Designing a nanobody against a PadR-family transcription regulator

The target was a PadR N-terminal domain-containing transcription regulator from a Candidatus Bathyarchaeota archaeon.

Target sequence: MASVGAAGNSGVSKMKREFIERIVTSFLDVIVMAHFRDKSFSGYDVLTFVQKQHGLLLSPGTVYSRLYSMEREGLIKLVARRGKKRVYRLTDLGRLMVDVATSMDEIKAFIIKIFEQ

Starting nanobody, numbered sequentially along the chain: QVQLQESGGGLVQTGGSLRLSCKASGRTSGIAAYAWSRQAPGKQREFVASIYTTLGSPYYSGSVKGRFTVSRDNAKETVYLQMNDLKPEDSAVYYCAALYGFSLPPGGEGRVYWGRGTQVTVSS

Predicted complex (target, then binder):
Amino acid sequence: MASVGAAGNSGVSKMKREFIERIVTSFLDVIVMAHFRDKSFSGYDVLTFVQKQHGLLLSPGTVYSRLYSMEREGLIKLVARRGKKRVYRLTDLGRLMVDVATSMDEIKAFIIKIFEQ
Amino acid sequence: QVQLQESGGGLVQTGGSLRLSCKASGRTSGIAAYAWSRQAPGKQREFVASIYTTLGSPYYSGSVKGRFTVSRDNAKETVYLQMNDLKPEDSAVYYCAALYGFSLPPGGEGRVYWGRGTQVTVSS
Repeated sequence: MASVGAAGNSGVSKMKREFIERIVTSFLDVIVMAHFRDKSFSGYDVLTFVQKQHGLLLSPGTVYSRLYSMEREGLIKLVARRGKKRVYRLTDLGRLMVDVATSMDEIKAFIIKIFEQ
Repeated sequence: QVQLQESGGGLVQTGGSLRLSCKASGRTSGIAAYAWSRQAPGKQREFVASIYTTLGSPYYSGSVKGRFTVSRDNAKETVYLQMNDLKPEDSAVYYCAALYGFSLPPGGEGRVYWGRGTQVTVSS
């Protein structure tokens, strides 16, 4: 819908979407490792998952840059190449990090508290 | 550099109990959490339990929740894993880990340090 209205609802919806995007982008490494914990994945699989799960169209450059950084940090490793397509899996370090991070009830409670009225 | 020594592994019958210990020595300041992971033959190392040094709050994988208890003696720099109601699928080498943080530290410093492991074997 291409309506021009008061800044109220449109501004609030834009602010919520921008905040959700910042959270997803800030936690992208944890989000990727949690979803793909036990399976191989590519940058395309990450883009598709984020779009389906969160309704966000992240740029391919953002995703690929983050995956290169995660590989450099030892969180994921390259397990196959199909042409220019890179296929990854988590390392032992990556699995430990995501399991510890996602088991923290204090972080979950903190995020919920931000959004509770 | 921190050094971690696990002990307390062994052979136990299904339904039995074991208590693992992990003694930390060397550079223990700055450790944010201790964790237990395990690795069975032909499988990837998997998270078992963790405990934060500041809050002392424990966290568990779903496969061990309700059966295993992690605890820490702050004064002794020792972490324990009490394992009850053991099952054959719990058979593995159990590793203690010290975590300094989730962010990659500068200058090539290690983010995580692992112990050498202790074998736990649960017979049918």

All structures and outcomes here were computed with a structural model, and although plausible, they have not been tested by experiment.

1. The first variant carried A35D in CDR1, S57R in CDR2 and L99I in CDR3, and its predicted binding was weaker than that of the starting design. Neither nanobody could be placed reliably on the target, so no contact explained the difference. The starting design remained the baseline.

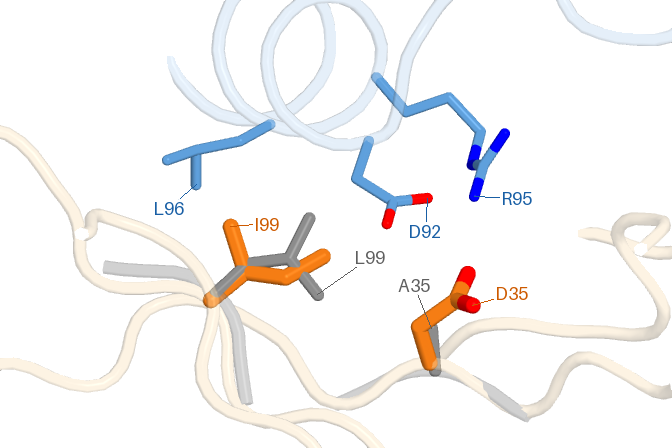
L99I and A35D near target D92, R95 and L96, with the earlier binder superimposed on the new pose; close-ups show old side chains in gray, new ones in orange and target residues in blue. Dashes in these pictures mark polar contacts in a single prediction; the description keeps to bonds found in a majority of the models.

2. Combining A35E, Y59Q in CDR2 and L99G lowered predicted affinity. The mutations added a charge, removed an aromatic ring and stripped away a hydrophobic side chain, but the binding mode was still uncertain and the cause could not be traced. They were discarded.

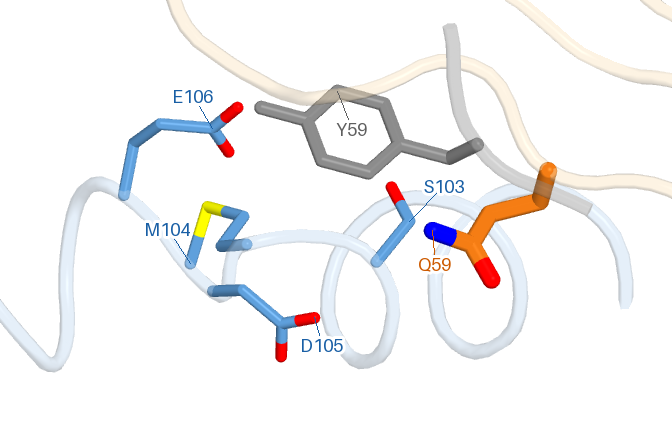
Y59Q with target S103, M104, D105 and E106.

3. With Y52F in CDR2 and G110A in CDR3, predicted binding became much stronger. A defined pose emerged, in which F52 lay against target V100 and M104 while A110 rested on target L93. Removing the tyrosine hydroxyl plausibly suited those nonpolar partners, and alanine offered a methyl group and a less flexible backbone than glycine. The separate contributions were unknown, and both mutations entered the baseline.

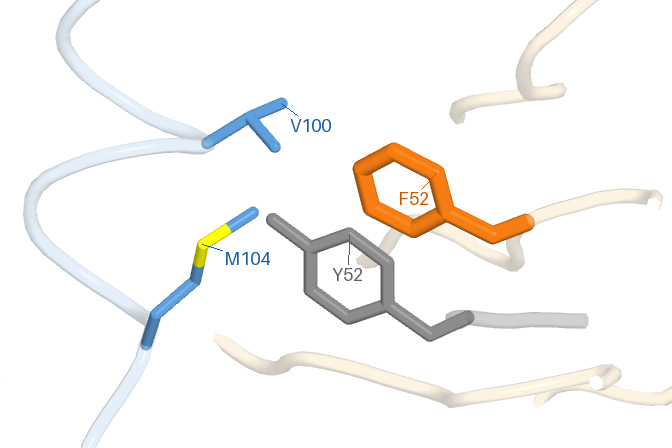
Y52F beside target V100 and M104.

4. A35L and S50N, the latter in CDR2, gave a far lower predicted affinity. In the baseline, A35 sat against target L96 and S50 grazed target V100, whereas the variant had no dependable pose. Both replacements were larger and may have crowded a close approach to the target helix. Neither was kept.

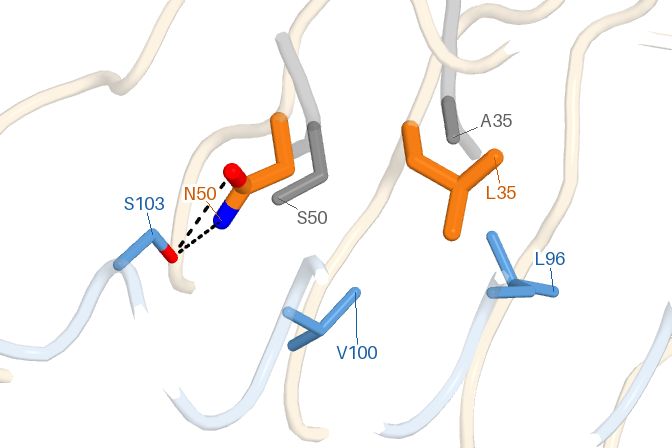
A35L and S50N with target L96, V100 and S103.

5. Predicted binding was also much weaker when A35R was joined by S103Q and L104P in CDR3. The pose became uncertain, and with it the contacts of A35 with target L96, of L104 with target M97 and A101, and, more faintly, of S103 with target M97. A long, charged arginine seemed ill suited to a leucine neighbor, though proline could equally have distorted the loop. The baseline was unchanged.

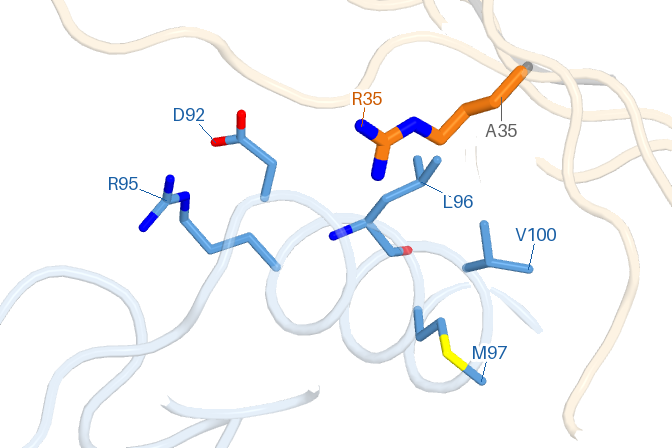
A35R near target D92, R95, L96, M97 and V100, with the variant superimposed on the earlier pose.

6. The CDR3 pair A110M and R111Y sharply reduced predicted affinity. A110 had fitted against target L93, which R111 only brushed, and the variant could no longer be positioned with confidence. Although methionine is hydrophobic, it may have been too long for the space that held a methyl group; the new tyrosine may also have contributed. The pair was dropped.

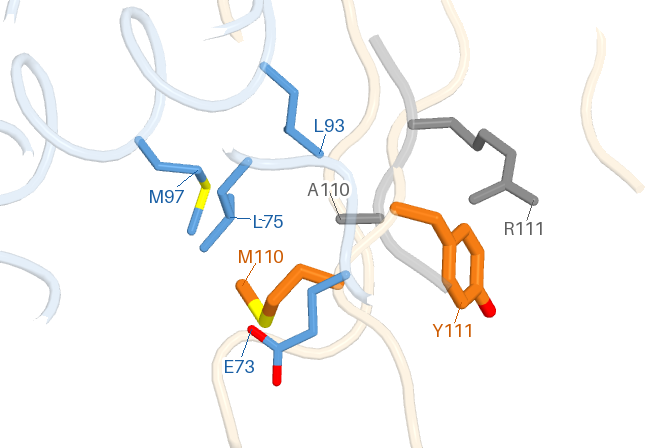
A110M and R111Y with target E73, L75, L93 and M97.

7. Pairing L99F with R111Y left predicted binding far weaker than the baseline's. L99 had leaned on target L96 and R111 had lightly touched target L93, but no reliable pose survived the substitutions. The aromatic rings may have been hard to accommodate beside these leucines. R111Y was shared with the previous variant, but had not been tested alone, and neither mutation was retained.

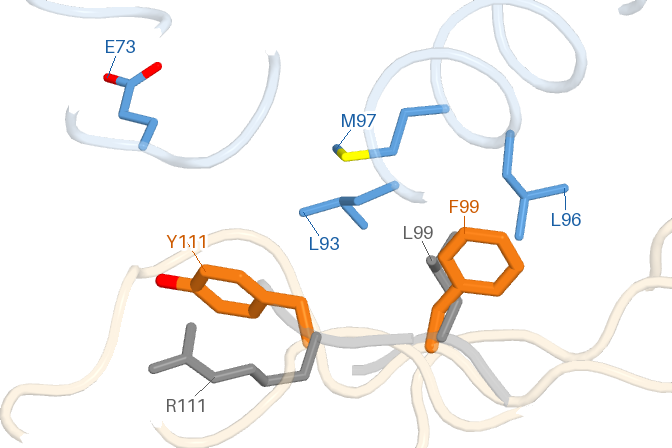
L99F and R111Y near target E73, L93, L96 and M97, with the variant overlaid on the earlier pose.

8. A large fall in predicted affinity followed A97L and F102W, both in CDR3. Binder A97 had just reached target L96, and F102 had nestled against target M97 and V100; afterward the pose was unresolved. Both mutations preserved hydrophobic character while adding volume, suggesting that shape limited the fit. The baseline stood.

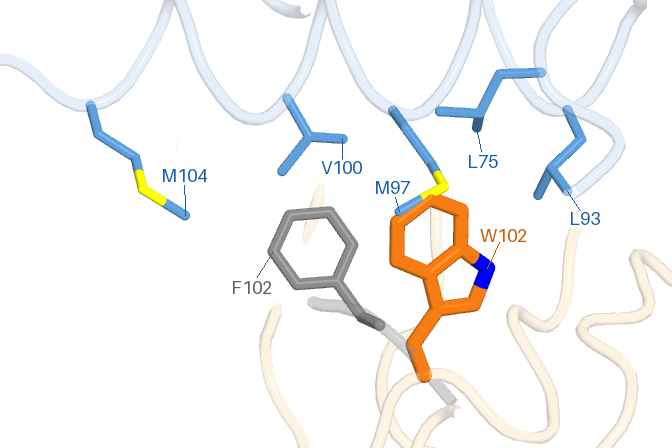
F102W among target L75, L93, M97, V100 and M104, with the variant superimposed on the earlier pose.

9. The next variant made three CDR3 mutations, S103I, L104V and V112I, and its predicted binding was much weaker. Binder S103 had skimmed target M97, L104 had contacted target M97 and A101, and V112 had lain against target L93. The variant lacked a trustworthy pose. Placing β-branched residues at 103 and 104 might have altered the loop, or I112 might have crowded its neighbor. All three were set aside.

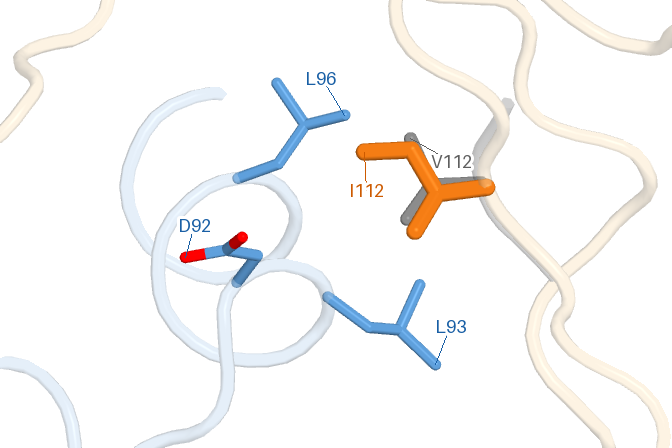
V112I beside target D92, L93 and L96.

10. Y59T, F102L and R111K together yielded lower predicted affinity. Y59 had lain along target S103, M104 and E106 and hydrogen-bonded to E106; the shorter threonine reached only S103 and M104. L102 kept phenylalanine's contact with target M97 but lost V100, while K111, like arginine, grazed target L93. Elsewhere, binder P106 lost contact with target L75 and M97, and A110 with target L93. A new hydrogen bond from the S57 backbone to target E106 and packing of V112 on target L96 apparently did not compensate, and the variant was not adopted.

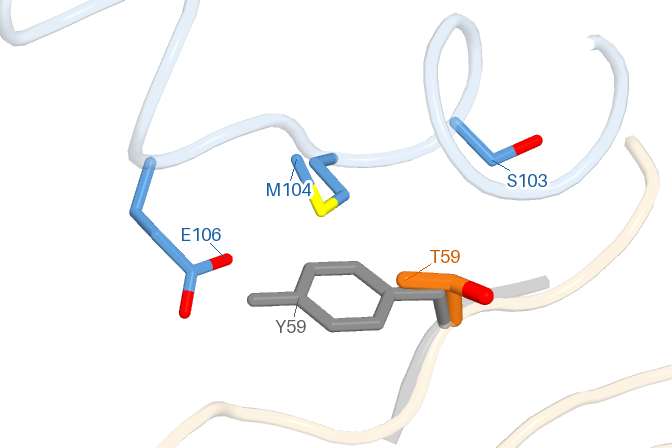
Y59T with target S103, M104 and E106.

11. When R111K was instead combined with P58A in CDR2 and G107R in CDR3, predicted binding was stronger. Position 58 made no persistent target contact as either residue, and position 111 still only brushed target L93. R107 came just within reach of target E73, where glycine had made no steady contact, while L99 lost its packing against target L96. Attraction between arginine and glutamate was possible, but the contacts did not clearly explain the gain. This variant became the baseline.

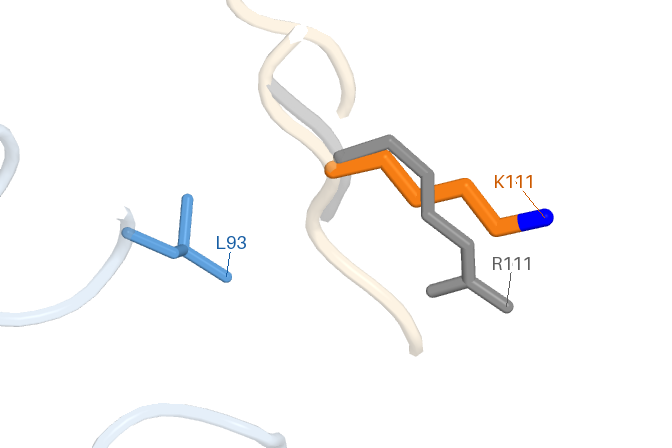
R111K beside target L93.

12. Predicted affinity rose with A32D in CDR1 and L104F. Residue 32 had no steady target contact before or after. L104 had rested on target A101, whereas F104 lay against target V30 and M97, plausibly because a broad ring could span those hydrophobic side chains. The backbone of binder Y60 gained a hydrogen bond to target S103, and F102 gained contacts with target L93 and L96 while leaving M104. L99 and A110 both lost contact with target M97. The two mutations were carried forward together.

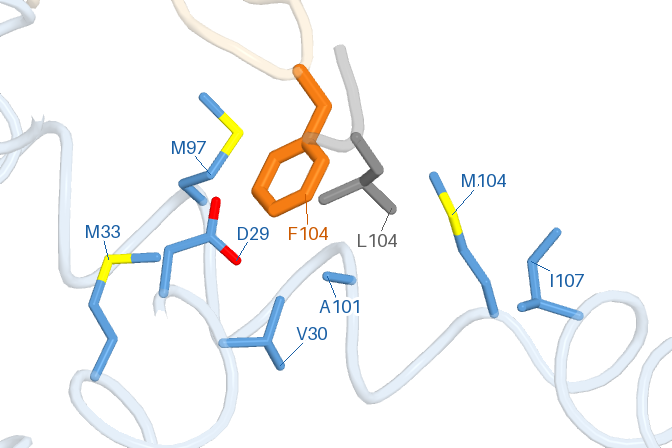
L104F among target D29, V30, M33, M97, A101, M104 and I107.

13. The reversion F104L, made with K111Y, weakened predicted binding. Leucine contacted target L75 and M97 but not V30, and Y111 grazed target L93 where lysine had made no lasting contact. Binder A35 and L99 now met target L96, and the R45 backbone hydrogen-bonded to target R37. However, the Y60 hydrogen bond disappeared, as did the contacts of F102 with target L93 and L96. This was consistent with a preference for phenylalanine at 104, although K111Y prevented a clean test. The baseline was retained.

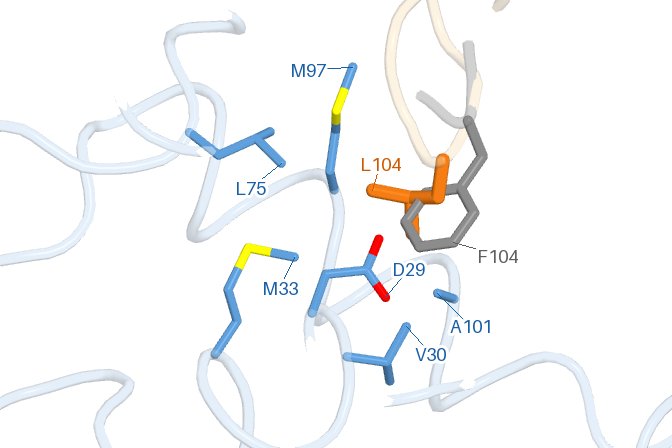
F104L with target D29, V30, M33, L75, M97 and A101.

14. Y59R with P105G in CDR3 produced a steep drop in predicted affinity. The pose shifted, and R59 made only glancing contacts with target V100, T102, S103 and E106, replacing tyrosine's packing and its hydrogen bond to E106. G105 brushed target D29 as well as E73, which proline had also grazed. S50 gained packing against target V100, but the Y60 hydrogen bond, the salt bridge from binder K65 to target D105 and the contact of F102 with target L93 were lost. A charge complementary to E106 seemed a poor substitute for the ring, though glycine may also have loosened CDR3. Both mutations were discarded.

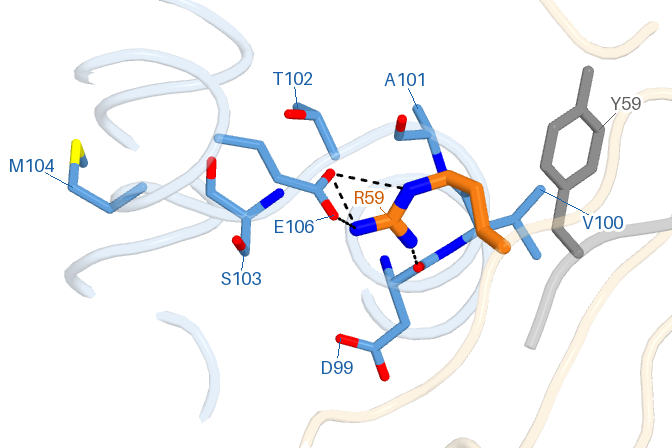
Y59R with target D99, V100, A101, T102, S103, M104 and E106.

15. For L99I with P106N in CDR3, predicted binding was weaker. I99 sat more firmly against target L96 than leucine had. P106 had contacted target E73, L75, L93 and M97; asparagine lost L93 but added a hydrogen bond to the E73 backbone. Binder F102, F104 and A110 picked up target M104, M33 and M97, respectively, yet F102 again left target L93 and L96, and the Y60 hydrogen bond broke. Proline's rigid, nonpolar ring may have mattered more than the new polar bond. The baseline did not change.

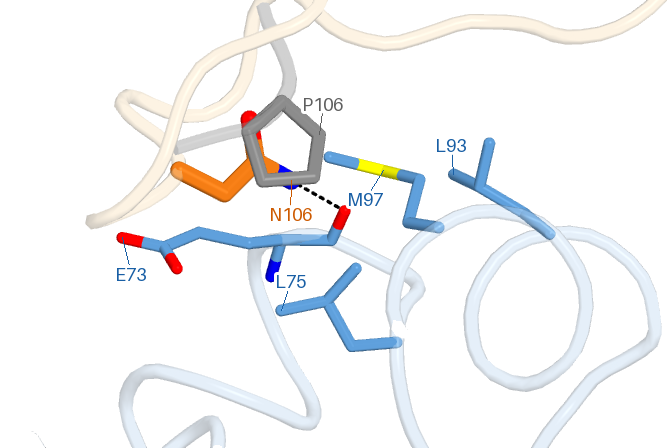
P106N beside target E73, L75, L93 and M97.

16. Introducing F102Y, P105N and V112W made predicted affinity far lower. F102 had been surrounded by target L93, L96, M97 and V100, P105 had grazed target E73, and V112 had fitted against target D92, L93 and L96. The variant could not be placed reliably. A hydroxyl in a nonpolar site, a more flexible loop or an oversized tryptophan could each have been responsible, and none was kept.

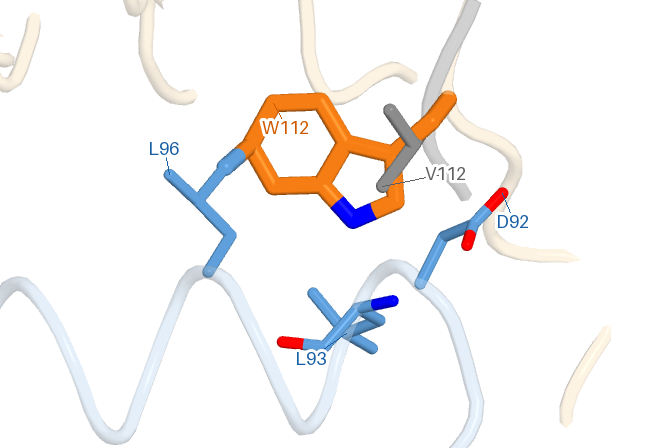
V112W with target D92, L93 and L96.

The best design overall was variant 12, which carried A32D, Y52F, P58A, L104F, G107R, G110A and R111K. Its predicted binding was much stronger than that of the starting nanobody, and its interface was modelled with moderate confidence.

Final sequence: QVQLQESGGGLVQTGGSLRLSCKASGRTSGIDAYAWSRQAPGKQREFVASIFTTLGSAYYSGSVKGRFTVSRDNAKETVYLQMNDLKPEDSAVYYCAALYGFSFPPRGEAKVYWGRGTQVTVSS

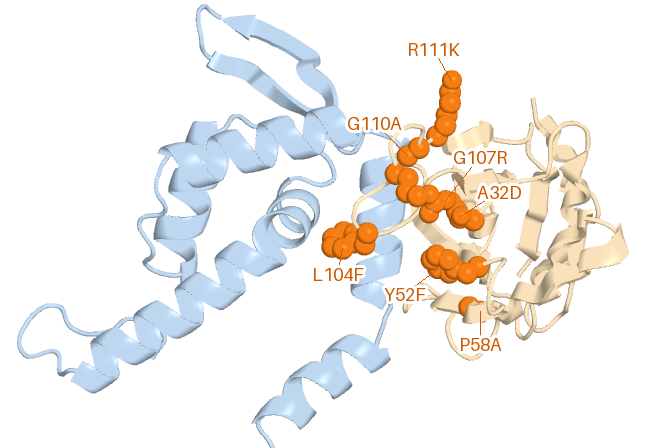
The final complex, with the target in pale blue, the binder in pale orange and side chains that differ from the start as orange spheres.

The predictions favored close hydrophobic packing on the target helix bearing L93, L96, M97 and V100. Phenylalanine at binder position 102 contacted all four, flanked by F52 on target V100 and F104 on target V30 and M97. Compact, nonpolar side chains suited the neighboring positions: P106 against target E73, L75, L93 and M97, A110 against target L93, and V112 against target D92, L93 and L96. In the framework, F47 met target D99 and V100, and W114 met target D92 and L96.

Polar contacts lay toward the ends of this patch. Tyrosine was favored at binder position 59, where it combined packing on target S103 and M104 with a hydrogen bond to target E106. The Y60 backbone bonded to target S103, K65 paired with target D105, and W114 hydrogen-bonded to target D92.

The predictions argued against larger or charged residues at binder position 35, further bulk at 110 or 112, tyrosine at 111, and replacement of Y59, L99, F102 or the prolines at 105 and 106. Because every variant combined mutations, these preferences were inferred from groups of changes and were not established for any single residue.